# A nanobody against a cyanobacterial HicA-family toxin

The target was a type II toxin-antitoxin system HicA family toxin from unclassified Cyanobacteriota.

Target sequence: MPNLKRSKLLGWLGRQPDVWVEHKGGKHPDLVHVGHGADERRMVLPSHNRSDAYPIGIIQELAQLLGIEDWHKLPEFVRNKVVLHAVG

Starting nanobody, numbered straight along the chain: QVQLVESGGGLVRPGGSLRLSCAASGSTISNFDVGWYRQAPGKQRELVARIKPDGSTYYADSVKGRFTISRDNAKNAVYLQMNSLKPEDTAVYYCNAQDFSDDLIDYWGQGTQVTVSS

This is the structural model for those sequences.
């Protein structure tokens, strides 16, 4: 599986519609918010000692949160700077 | 190279209003996510409000309907209008700007004190 650098993933997430990155700094994990109001969903992105990888399970959970049916596409979307469309 | 300077904090009675300002210098922040966090003594820093470049906003449940975040790109500034203030809103309020143009880069202000006391 291709590596997915933390700073690149967070940059990509911040460019997505209706996605907010709560960056707490230091050793604290990041919190990703998708949506707003009662339909808001959240995910914790664990803090990593290595900047170049996330476990596959984290990628799968993030893909599910973002409505990406095939989680294998998530690293490709990040690499190619794809902007997801909002679901109508 | 972005510097953020908060202002507008102070002492106010419950039910009062304050308007916080976050002025940016060094670069324009029109394409950044900008938000306000707050930290009361002995508590973790918490997200209060955010605004995206497209104008969409996010608010913590504890401030919805009372606080309004806004952006003025011509002034390179972001504001937090705080109405119906409560003692539990007492905290240091921090401006945070997130540059997502490539890798994430965070910028933080030094904070401004808000004290709500009868």
């Amino acid at each position: 599986m291709p590596n997915l650098k933390r700073s690149k993933l967070l940059g990509w997430l911040g460019r997505q519609p209706d996605v907010w990155v709560e960056h707490k700094g230091g050793k604290h994990p990041d919190l990703v918010h998708v949506g707003h109001g009662a339909d808001e969903r959240r995910m914790v992105l664990p803090s990593h000692n290595r900047s170049d990888a996330y476990p596959i399970g984290i990628i799968q959970e993030l893909a599910q949160l973002l409505g990406i049916e095939d989680w294998h596409k998530l690293p490709e979307f990040v690499r190619n700077k794809v902007v997801l469309h909002a679901v109508g | 190279q972005v510097q953020l300077v908060e202002s507008g904090g102070g002492l106010v009675r419950p039910g009062g209003s304050l308007r916080l300002s976050c002025a940016a210098s060094g670069s324009t922040i029109s394409n950044f996510d900008v938000g306000w966090y707050r930290q009361a003594p002995g508590k973790q820093r918490e997200l209060v409000a955010r605004i995206k470049p497209d104008g969409s906003t996010y608010y913590a449940d504890s401030v919805k309907g009372r606080f309004t975040i806004s952006r003025d790109n011509a002034k390179n500034a972001v504001y937090l209008q705080m109405n119906s203030l409560k003692p539990e809103d007492t905290a240091v309020y921090y401006c945070n700007a997130q540059d997502f143009s490539d890798d994430l880069i965070d910028y933080w202000g030094q904070g401004t004190q808000v004290t709500v006391s009868s």

Everything that follows, the structures as well as the changes in binding, was computed, and none of it was measured at the bench.

## The third loop, near the lysines and glycines

Let's begin in CDR3, the nanobody's third binding loop, with the starting design as the baseline. The first mutant carried aspartate 103 to glutamate, and its predicted affinity was flagged up. Asp103 had formed salt bridges with the target's Lys5 and Lys8, and a hydrogen bond to Ser7. Glu103 kept the Ser7 bond and the Lys5 salt bridge, lost the one to Lys8, and added packing against Lys5. Glutamate has the same charge on a longer side chain, and that extra reach probably helped. This edit was carried forward.

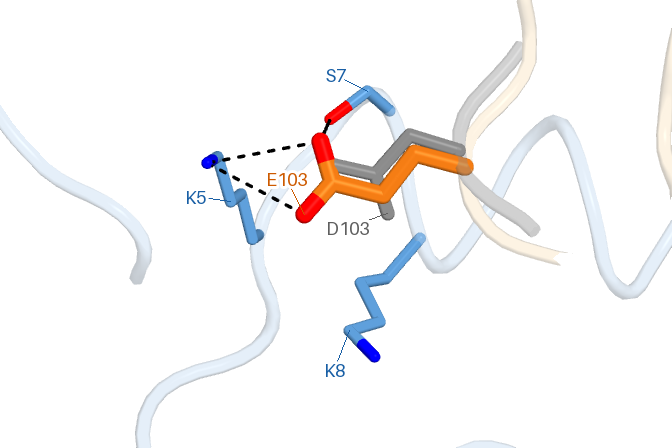
Aspartate 103 to glutamate, with the old side chain in gray, the new one in orange, and the target's Lys5, Ser7 and Lys8 in blue. Only one of the repeated predictions is pictured each time, with dashes for its possible hydrogen bonds; the text counts only contacts that most of the models share.

Three positions back in the same loop sat Phe100. After phenylalanine 100 to tryptophan, the binder was predicted to bind far more loosely. In the baseline, the phenylalanine ring lay against the target's Gly11 and Gly14, while the residue's backbone made a hydrogen bond to Arg15. With tryptophan, the model could not settle on a trustworthy placement, so there were no new contacts to read. Perhaps the larger ring system was simply too big for this spot. The baseline stayed put.

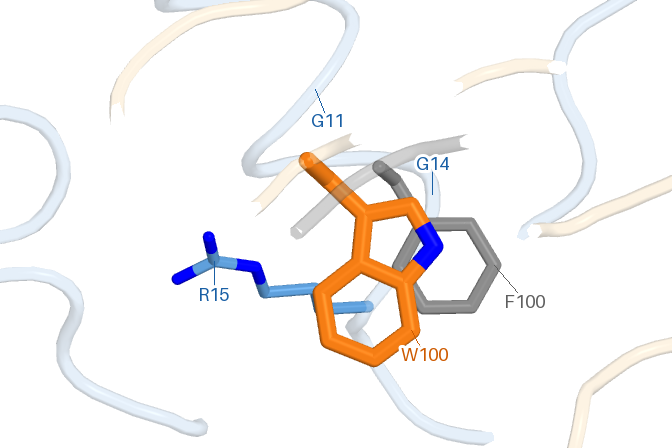
Phenylalanine 100 to tryptophan, drawn with the target's Gly11, Gly14 and Arg15.

Next, back to the residue that had just changed. With glutamate 103 to asparagine made, recognition of the target was expected to deteriorate. Glu103 had held a salt bridge to the target's Lys5, a hydrogen bond to Ser7, and packing across Lys5, Ser7 and Lys8. Asn103 kept only the packing on Ser7. Asparagine is neutral, so it could not form a salt bridge with a lysine, which would fit the predicted loss. Glutamate remained in the baseline.

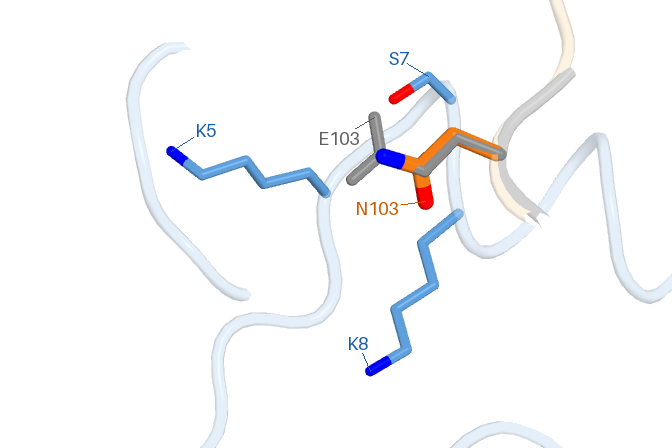
Glutamate 103 to asparagine, drawn with the target's Lys5, Ser7 and Lys8.

## Across the second and third loops

Now over to CDR2, the second binding loop. Tyrosine 58 to phenylalanine on the binder left predicted binding about flat against the baseline. Tyr58 had packed on the target's Trp20, His33 and Glu40, with hydrogen bonds to His33 and Glu40. Phe58 kept all of that packing and lost both bonds, as expected for a side chain without a hydroxyl. The inference is that the ring mattered more here than the hydrogen bonds did. With no clear gain, the edit was not adopted.

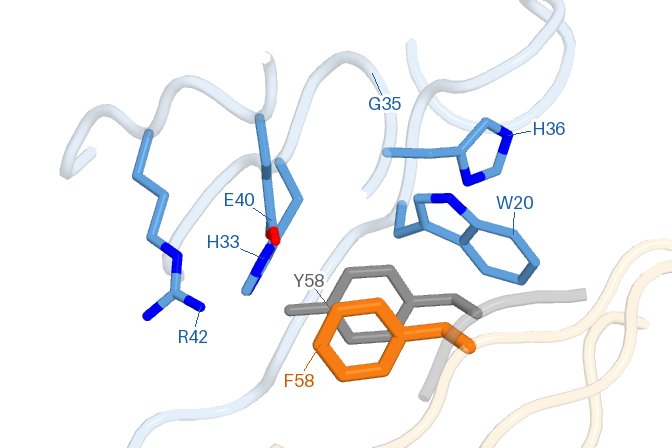
Tyrosine 58 to phenylalanine, drawn with the target's Trp20, His33, Gly35, His36, Glu40 and Arg42.

Back in CDR3, the next mutant was leucine 104 to isoleucine, and its predicted binding was weaker than the baseline's. Locally, that was hard to see. Leu104 had paired backbone to backbone with the target's Ser7 and packed on Leu10 and His23. Ile104 kept all of this and even touched Ser7 with its side chain. Elsewhere, the binder's Tyr37 lost a hydrogen bond to the backbone of His23, which may have contributed, but the contacts at position 104 did not explain the result. Leucine stayed.

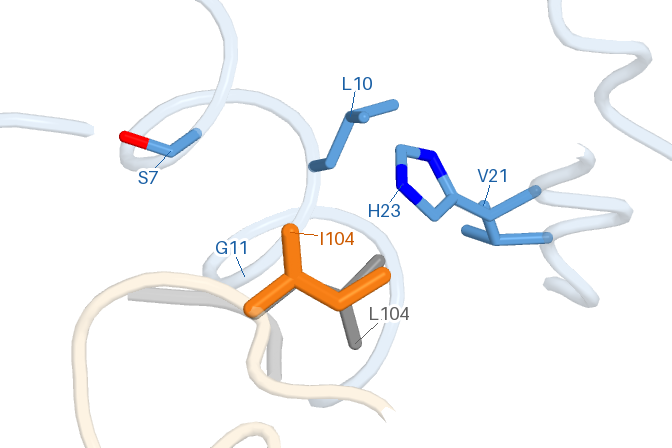
Leucine 104 to isoleucine, drawn with the target's Ser7, Leu10, Gly11, Val21 and His23.

Two residues along, still in CDR3, came aspartate 106 to leucine, which in the model should lower affinity for the target. Asp106 had made a hydrogen bond to the target's His23 and packed against it. Leu106 did neither, and leaned on Lys24 instead. Leucine's side chain is nonpolar and cannot replace that hydrogen bond, a likely part of the loss. Other contacts shifted too: Glu103 no longer packed on Lys5, for example. The baseline kept its aspartate.

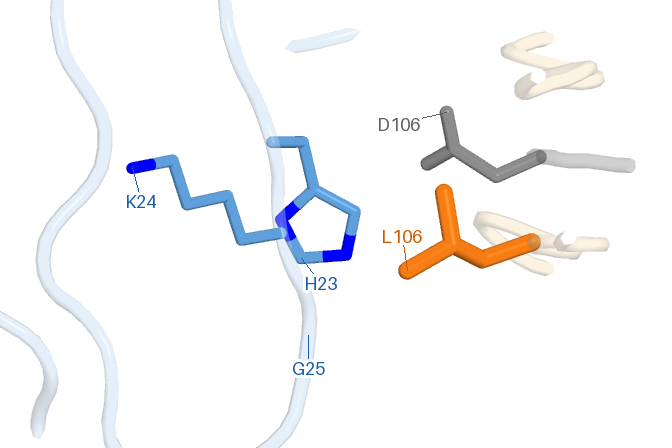
Aspartate 106 to leucine, drawn with the target's His23, Lys24 and Gly25.

Then CDR2 again, with lysine 52 to methionine. The flag on predicted affinity was down, and by a large margin. Lys52 had reached the backbone of the target's Gly14 and Val19 with hydrogen bonds, and had packed on Trp20. The methionine mutant gave no dependable pose, so its contacts could not be compared. Methionine is about as long as lysine but has neither its charge nor its capacity for those hydrogen bonds, which plausibly explains the trouble. Lysine stayed in the baseline.

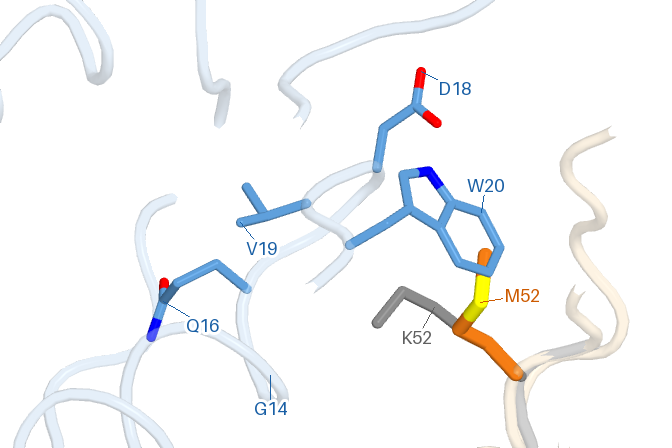
Lysine 52 to methionine, laid onto the earlier design's pose, with the target's Gly14, Gln16, Asp18, Val19 and Trp20.

## Facing His23 and Trp20

Position 104 came round a second time. After leucine 104 to tyrosine, the binder was predicted to bind more tightly. The backbone pairing with the target's Ser7 survived, as did the packing on Leu10 and His23, and the side chain now covered Ser7 too. There were costs elsewhere: Asp102 lost its salt bridge with Lys8, and Asp106 its hydrogen bond to His23. Tyrosine's larger aromatic surface may have more than paid for them. This mutant became the new baseline.

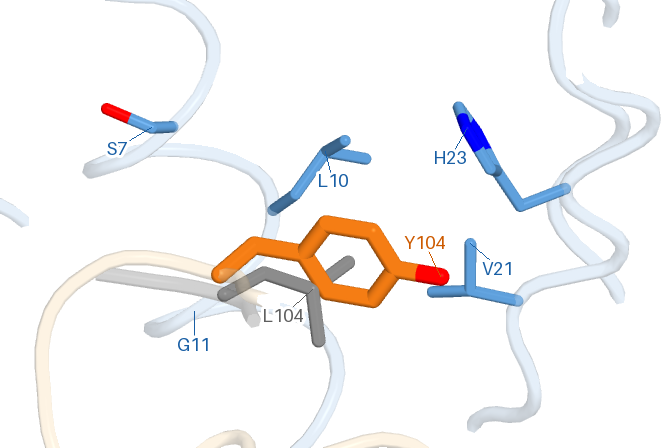
Leucine 104 to tyrosine, drawn with the target's Ser7, Leu10, Gly11, Val21 and His23.

Arg50, in CDR2, was next. With arginine 50 to proline in place, recognition of the target was predicted to improve. In the baseline, Arg50 packed on the target's Trp20, and Pro50 did the same. Away from the edit, Tyr104 gained a hydrogen bond to His23 and packing on Pro29, and Asp106 regained its bond to His23. Tyr37 and Leu47, meanwhile, lost contacts with Glu22. Arginine's charge had no partner in that baseline, so little may have been given up by removing it. Proline went forward.

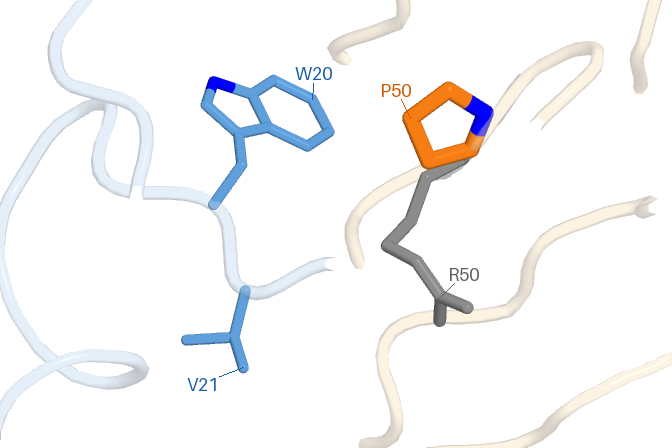
Arginine 50 to proline, drawn with the target's Trp20 and Val21.

At the start of CDR3, Asn96 made only marginal contact with the target's His23. Asparagine 96 to arginine on the binder put predicted binding far down against the baseline. Yet Arg96 gained a hydrogen bond to the backbone of His23. At the same time, Tyr37 lost its contacts with His23, and Tyr104 lost its hydrogen bond there. One reading is that a large, charged side chain disturbed neighbors already using that histidine. The asparagine was retained.

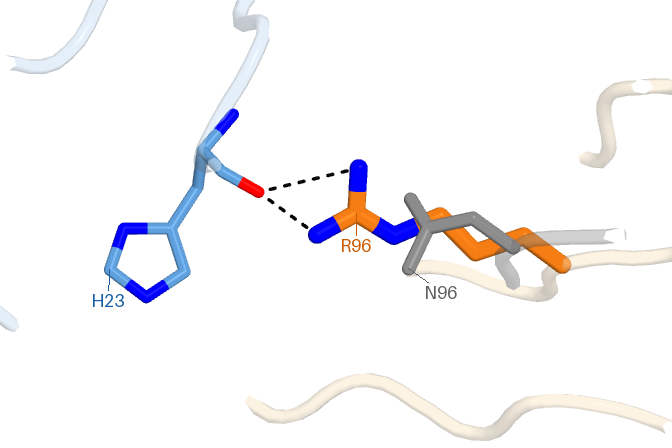
Asparagine 96 to arginine, drawn with the target's His23.

## Among the glycines, Leu10 and Ser7

We return to Phe100, which by now packed on the target's Leu10, Gly11, Gly14 and Val21. The mutant here was phenylalanine 100 to tyrosine, and its binding was predicted to be weaker than the baseline's. Tyr100 kept every one of those contacts, along with the backbone hydrogen bond to Arg15. Farther off, Glu103 lost its packing on Lys5, and Tyr104 its packing on Pro29. The contacts at position 100 gave no explanation, though an added polar hydroxyl may have suited these largely nonpolar surroundings poorly. Phenylalanine held its place.

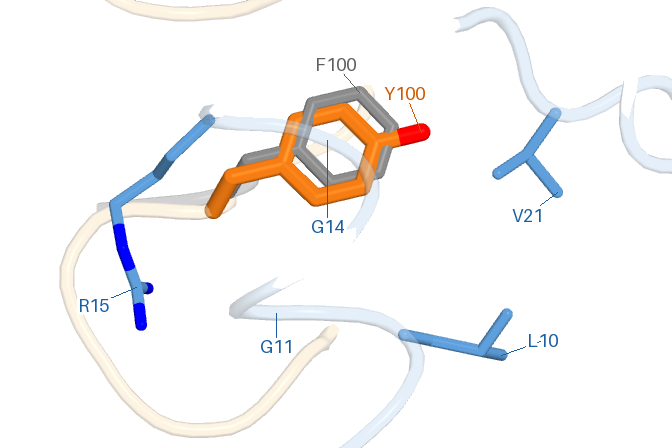
Phenylalanine 100 to tyrosine, drawn with the target's Leu10, Gly11, Gly14, Arg15 and Val21.

At the same position, phenylalanine 100 to glutamine should, by the computation, lower affinity for the target. Gln100 still touched Gly11 and Gly14, and its side chain gained a hydrogen bond to the backbone of Gly14. It gave up the packing on Leu10 and Val21, however, and Glu103 lost its salt bridge with Lys5. A polar side chain is a poor match for leucine and valine, so the new bond probably did not make up the difference. The baseline was unchanged.

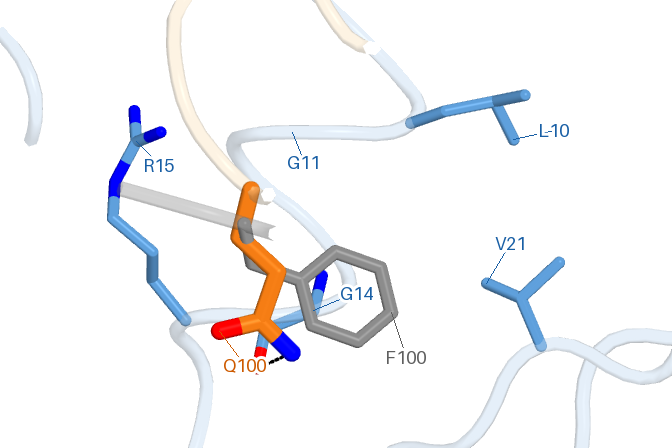
Phenylalanine 100 to glutamine, drawn with the target's Leu10, Gly11, Gly14, Arg15 and Val21.

Now Tyr104 was put to the test, with tyrosine 104 to aspartate. Predicted affinity was flagged down. Asp104 kept a good deal: the backbone pairing with the target's Ser7, packing on Ser7 and Leu10, and a hydrogen bond to His23. It lost the packing on Pro29, and nearby Asp106 lost its own bond to His23. Aspartate is smaller and has no aromatic ring, so the missing surface probably counted. Tyrosine stayed.

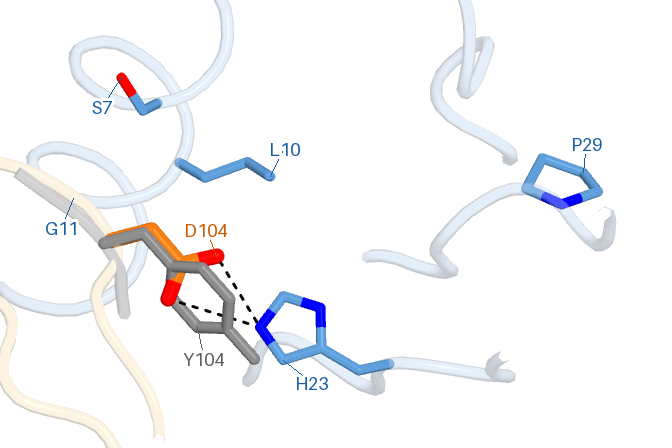
Tyrosine 104 to aspartate, drawn with the target's Ser7, Leu10, Gly11, His23 and Pro29.

## Trp20 and His23 again

In CDR2, Ser56 packed on the target's Trp20 and made no other contact. After serine 56 to alanine, the binder was predicted to bind about as before. Ala56 packed on Trp20 in the same way. The serine hydroxyl had formed no hydrogen bond to the target, so losing it probably cost little. The edit was not carried forward.

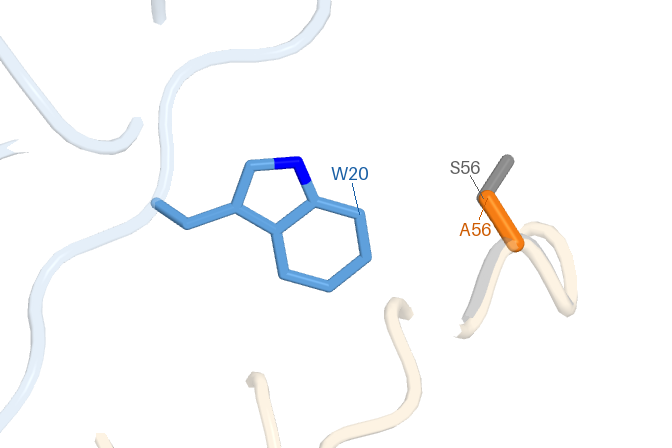
Serine 56 to alanine, drawn with the target's Trp20.

Asp106 also got a second look. With aspartate 106 to alanine, recognition of the target was predicted to deteriorate. The aspartate's hydrogen bond to the target's His23 disappeared, leaving Ala106 with only a trace of contact. Tyr104 also lost its packing on Pro29, while Lys52 gained a hydrogen bond to the backbone of Gly14. Alanine, like leucine before it, has no polar group to offer the histidine, and that probably mattered. Aspartate stayed in the baseline.

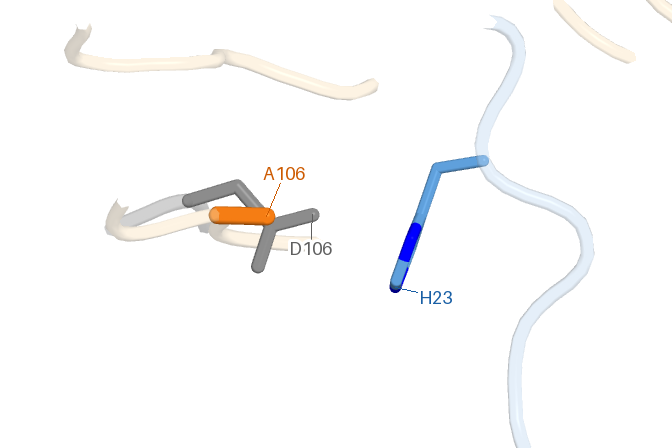
Aspartate 106 to alanine, drawn with the target's His23.

For Lys52, the new replacement was aromatic. Lysine 52 to tyrosine on the binder sent predicted binding far below the baseline. Lys52 had been making a hydrogen bond to the backbone of the target's Val19 and packing on Trp20. As with methionine, the model found no pose worth trusting, so the contacts cannot say what failed. Tyrosine is polar but lacks lysine's positive charge, a loss the two mutants shared. Lysine remained.

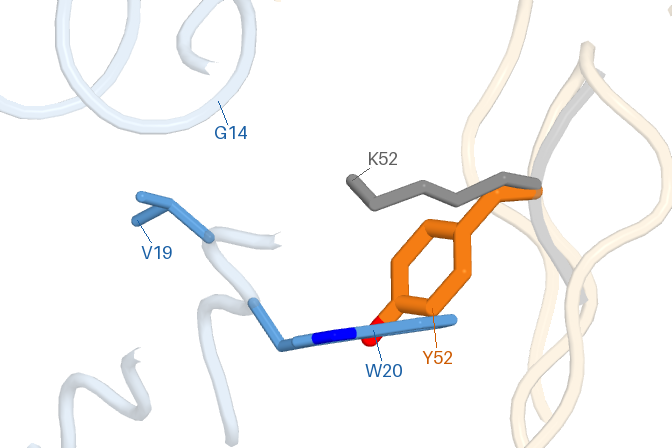
Lysine 52 to tyrosine, laid onto the earlier design's pose, with the target's Gly14, Val19 and Trp20.

## Ser7, Pro29 and Arg15

Position 104 again, this time with tyrosine 104 to serine. This mutant's binding was predicted to be weaker than the baseline's. Ser104 kept the backbone pairing with the target's Ser7 and the packing on Ser7 and Leu10. It lost the packing on Pro29 and the hydrogen bond to His23. Serine is polar but small, and it probably could not cover the area that tyrosine had. The baseline did not move.

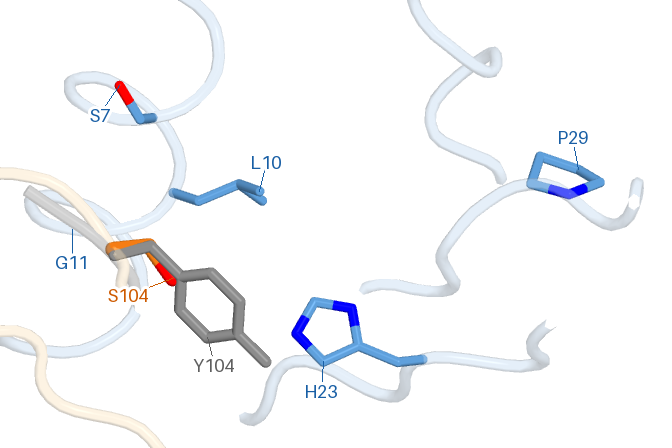
Tyrosine 104 to serine, drawn with the target's Ser7, Leu10, Gly11, His23 and Pro29.

The side chain was then removed altogether. In the model, tyrosine 104 to glycine should lower affinity for the target by a wide margin. Gly104 kept only faint contact with Ser7 and Gly11, and even the backbone pairing with Ser7 was gone. Phe100 also lost its packing on Val21, and Asp102 its backbone hydrogen bond to Arg15. Glycine has no side chain to pack and makes a loop more flexible, which may explain why the damage spread. Tyrosine stayed.

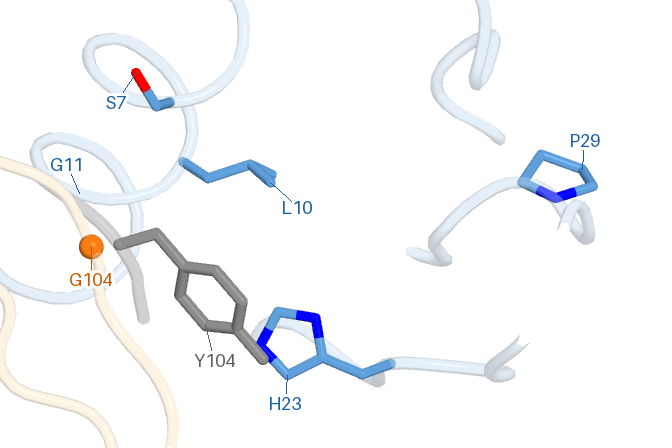
Tyrosine 104 to glycine, drawn with the target's Ser7, Leu10, Gly11, His23 and Pro29.

That brings us to phenylalanine 100 to isoleucine, whose predicted affinity was flagged down. Ile100 packed on the target's Gly11, Gly14 and Arg15, and kept the backbone hydrogen bond to Arg15. What it lost was the packing on Leu10 and Val21. Isoleucine is nonpolar, like phenylalanine, but smaller and without a ring, so it probably filled the space less well. Phenylalanine stayed in the baseline.

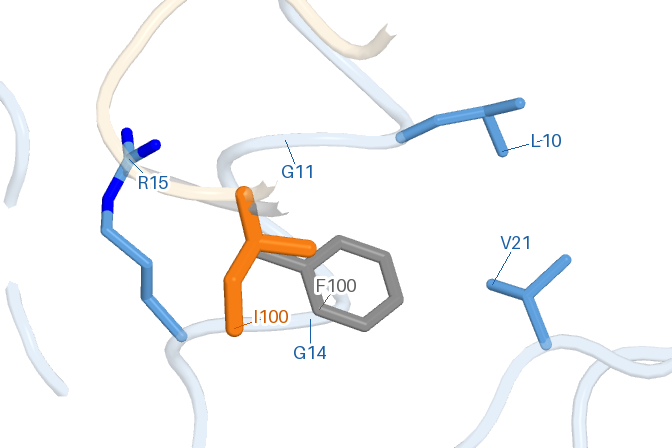
Phenylalanine 100 to isoleucine, drawn with the target's Leu10, Gly11, Gly14, Arg15 and Val21.

## The design that came through

The best design overall carried three edits: aspartate 103 to glutamate, leucine 104 to tyrosine, and arginine 50 to proline. Together they were predicted to bind far better than the start.

Final nanobody: QVQLVESGGGLVRPGGSLRLSCAASGSTISNFDVGWYRQAPGKQRELVAPIKPDGSTYYADSVKGRFTISRDNAKNAVYLQMNSLKPEDTAVYYCNAQDFSDEYIDYWGQGTQVTVSS

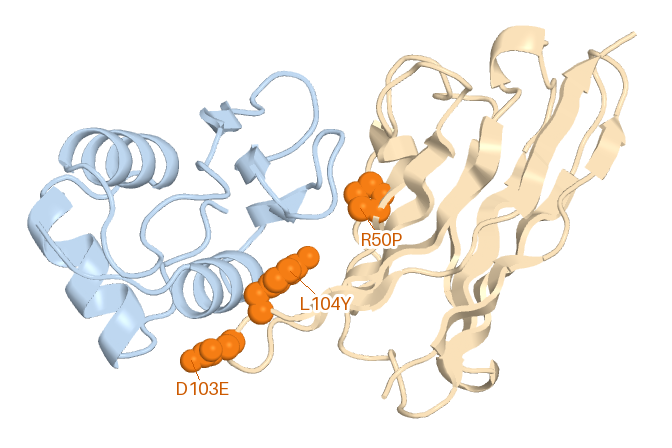
The whole final complex, with the target in pale blue, the binder in pale orange, and the side chains that differ from the start as orange spheres.

## What this target wants from a binder

The predictions placed most of the sensitive positions in CDR3. At 103, they favored an acid facing the target's Lys5 and Ser7, with glutamate ahead of aspartate and neutral asparagine behind. At 104, they favored tyrosine, which combined backbone pairing to Ser7 with broad contact over Leu10, His23 and Pro29. Leucine was second to it, and aspartate, serine and glycine all lost ground.

Position 100 called for phenylalanine against Leu10, Gly11, Gly14 and Val21. Tryptophan, tyrosine, glutamine and isoleucine all fared worse, so both size and polarity seemed to matter. At 106, aspartate was favored for its hydrogen bond to His23, although tyrosine 104 first scored as a gain while that bond was absent.

In CDR2, Lys52 was best left alone, since both replacements cost the model its confident pose. Proline at 50 was favored over arginine beside Trp20, but with only one replacement tried, the reason stays open. Positions 56 and 58 were more forgiving: contact with Trp20 was kept in both mutants, and losing a hydroxyl changed little.

As for what to avoid, the predictions warned against arginine at 96, near the crowded His23, and against trading the ring at 100 or 104 for something small or polar. A new hydrogen bond was no guarantee either: arginine 96 and glutamine 100 each gained one and were still predicted to bind less well.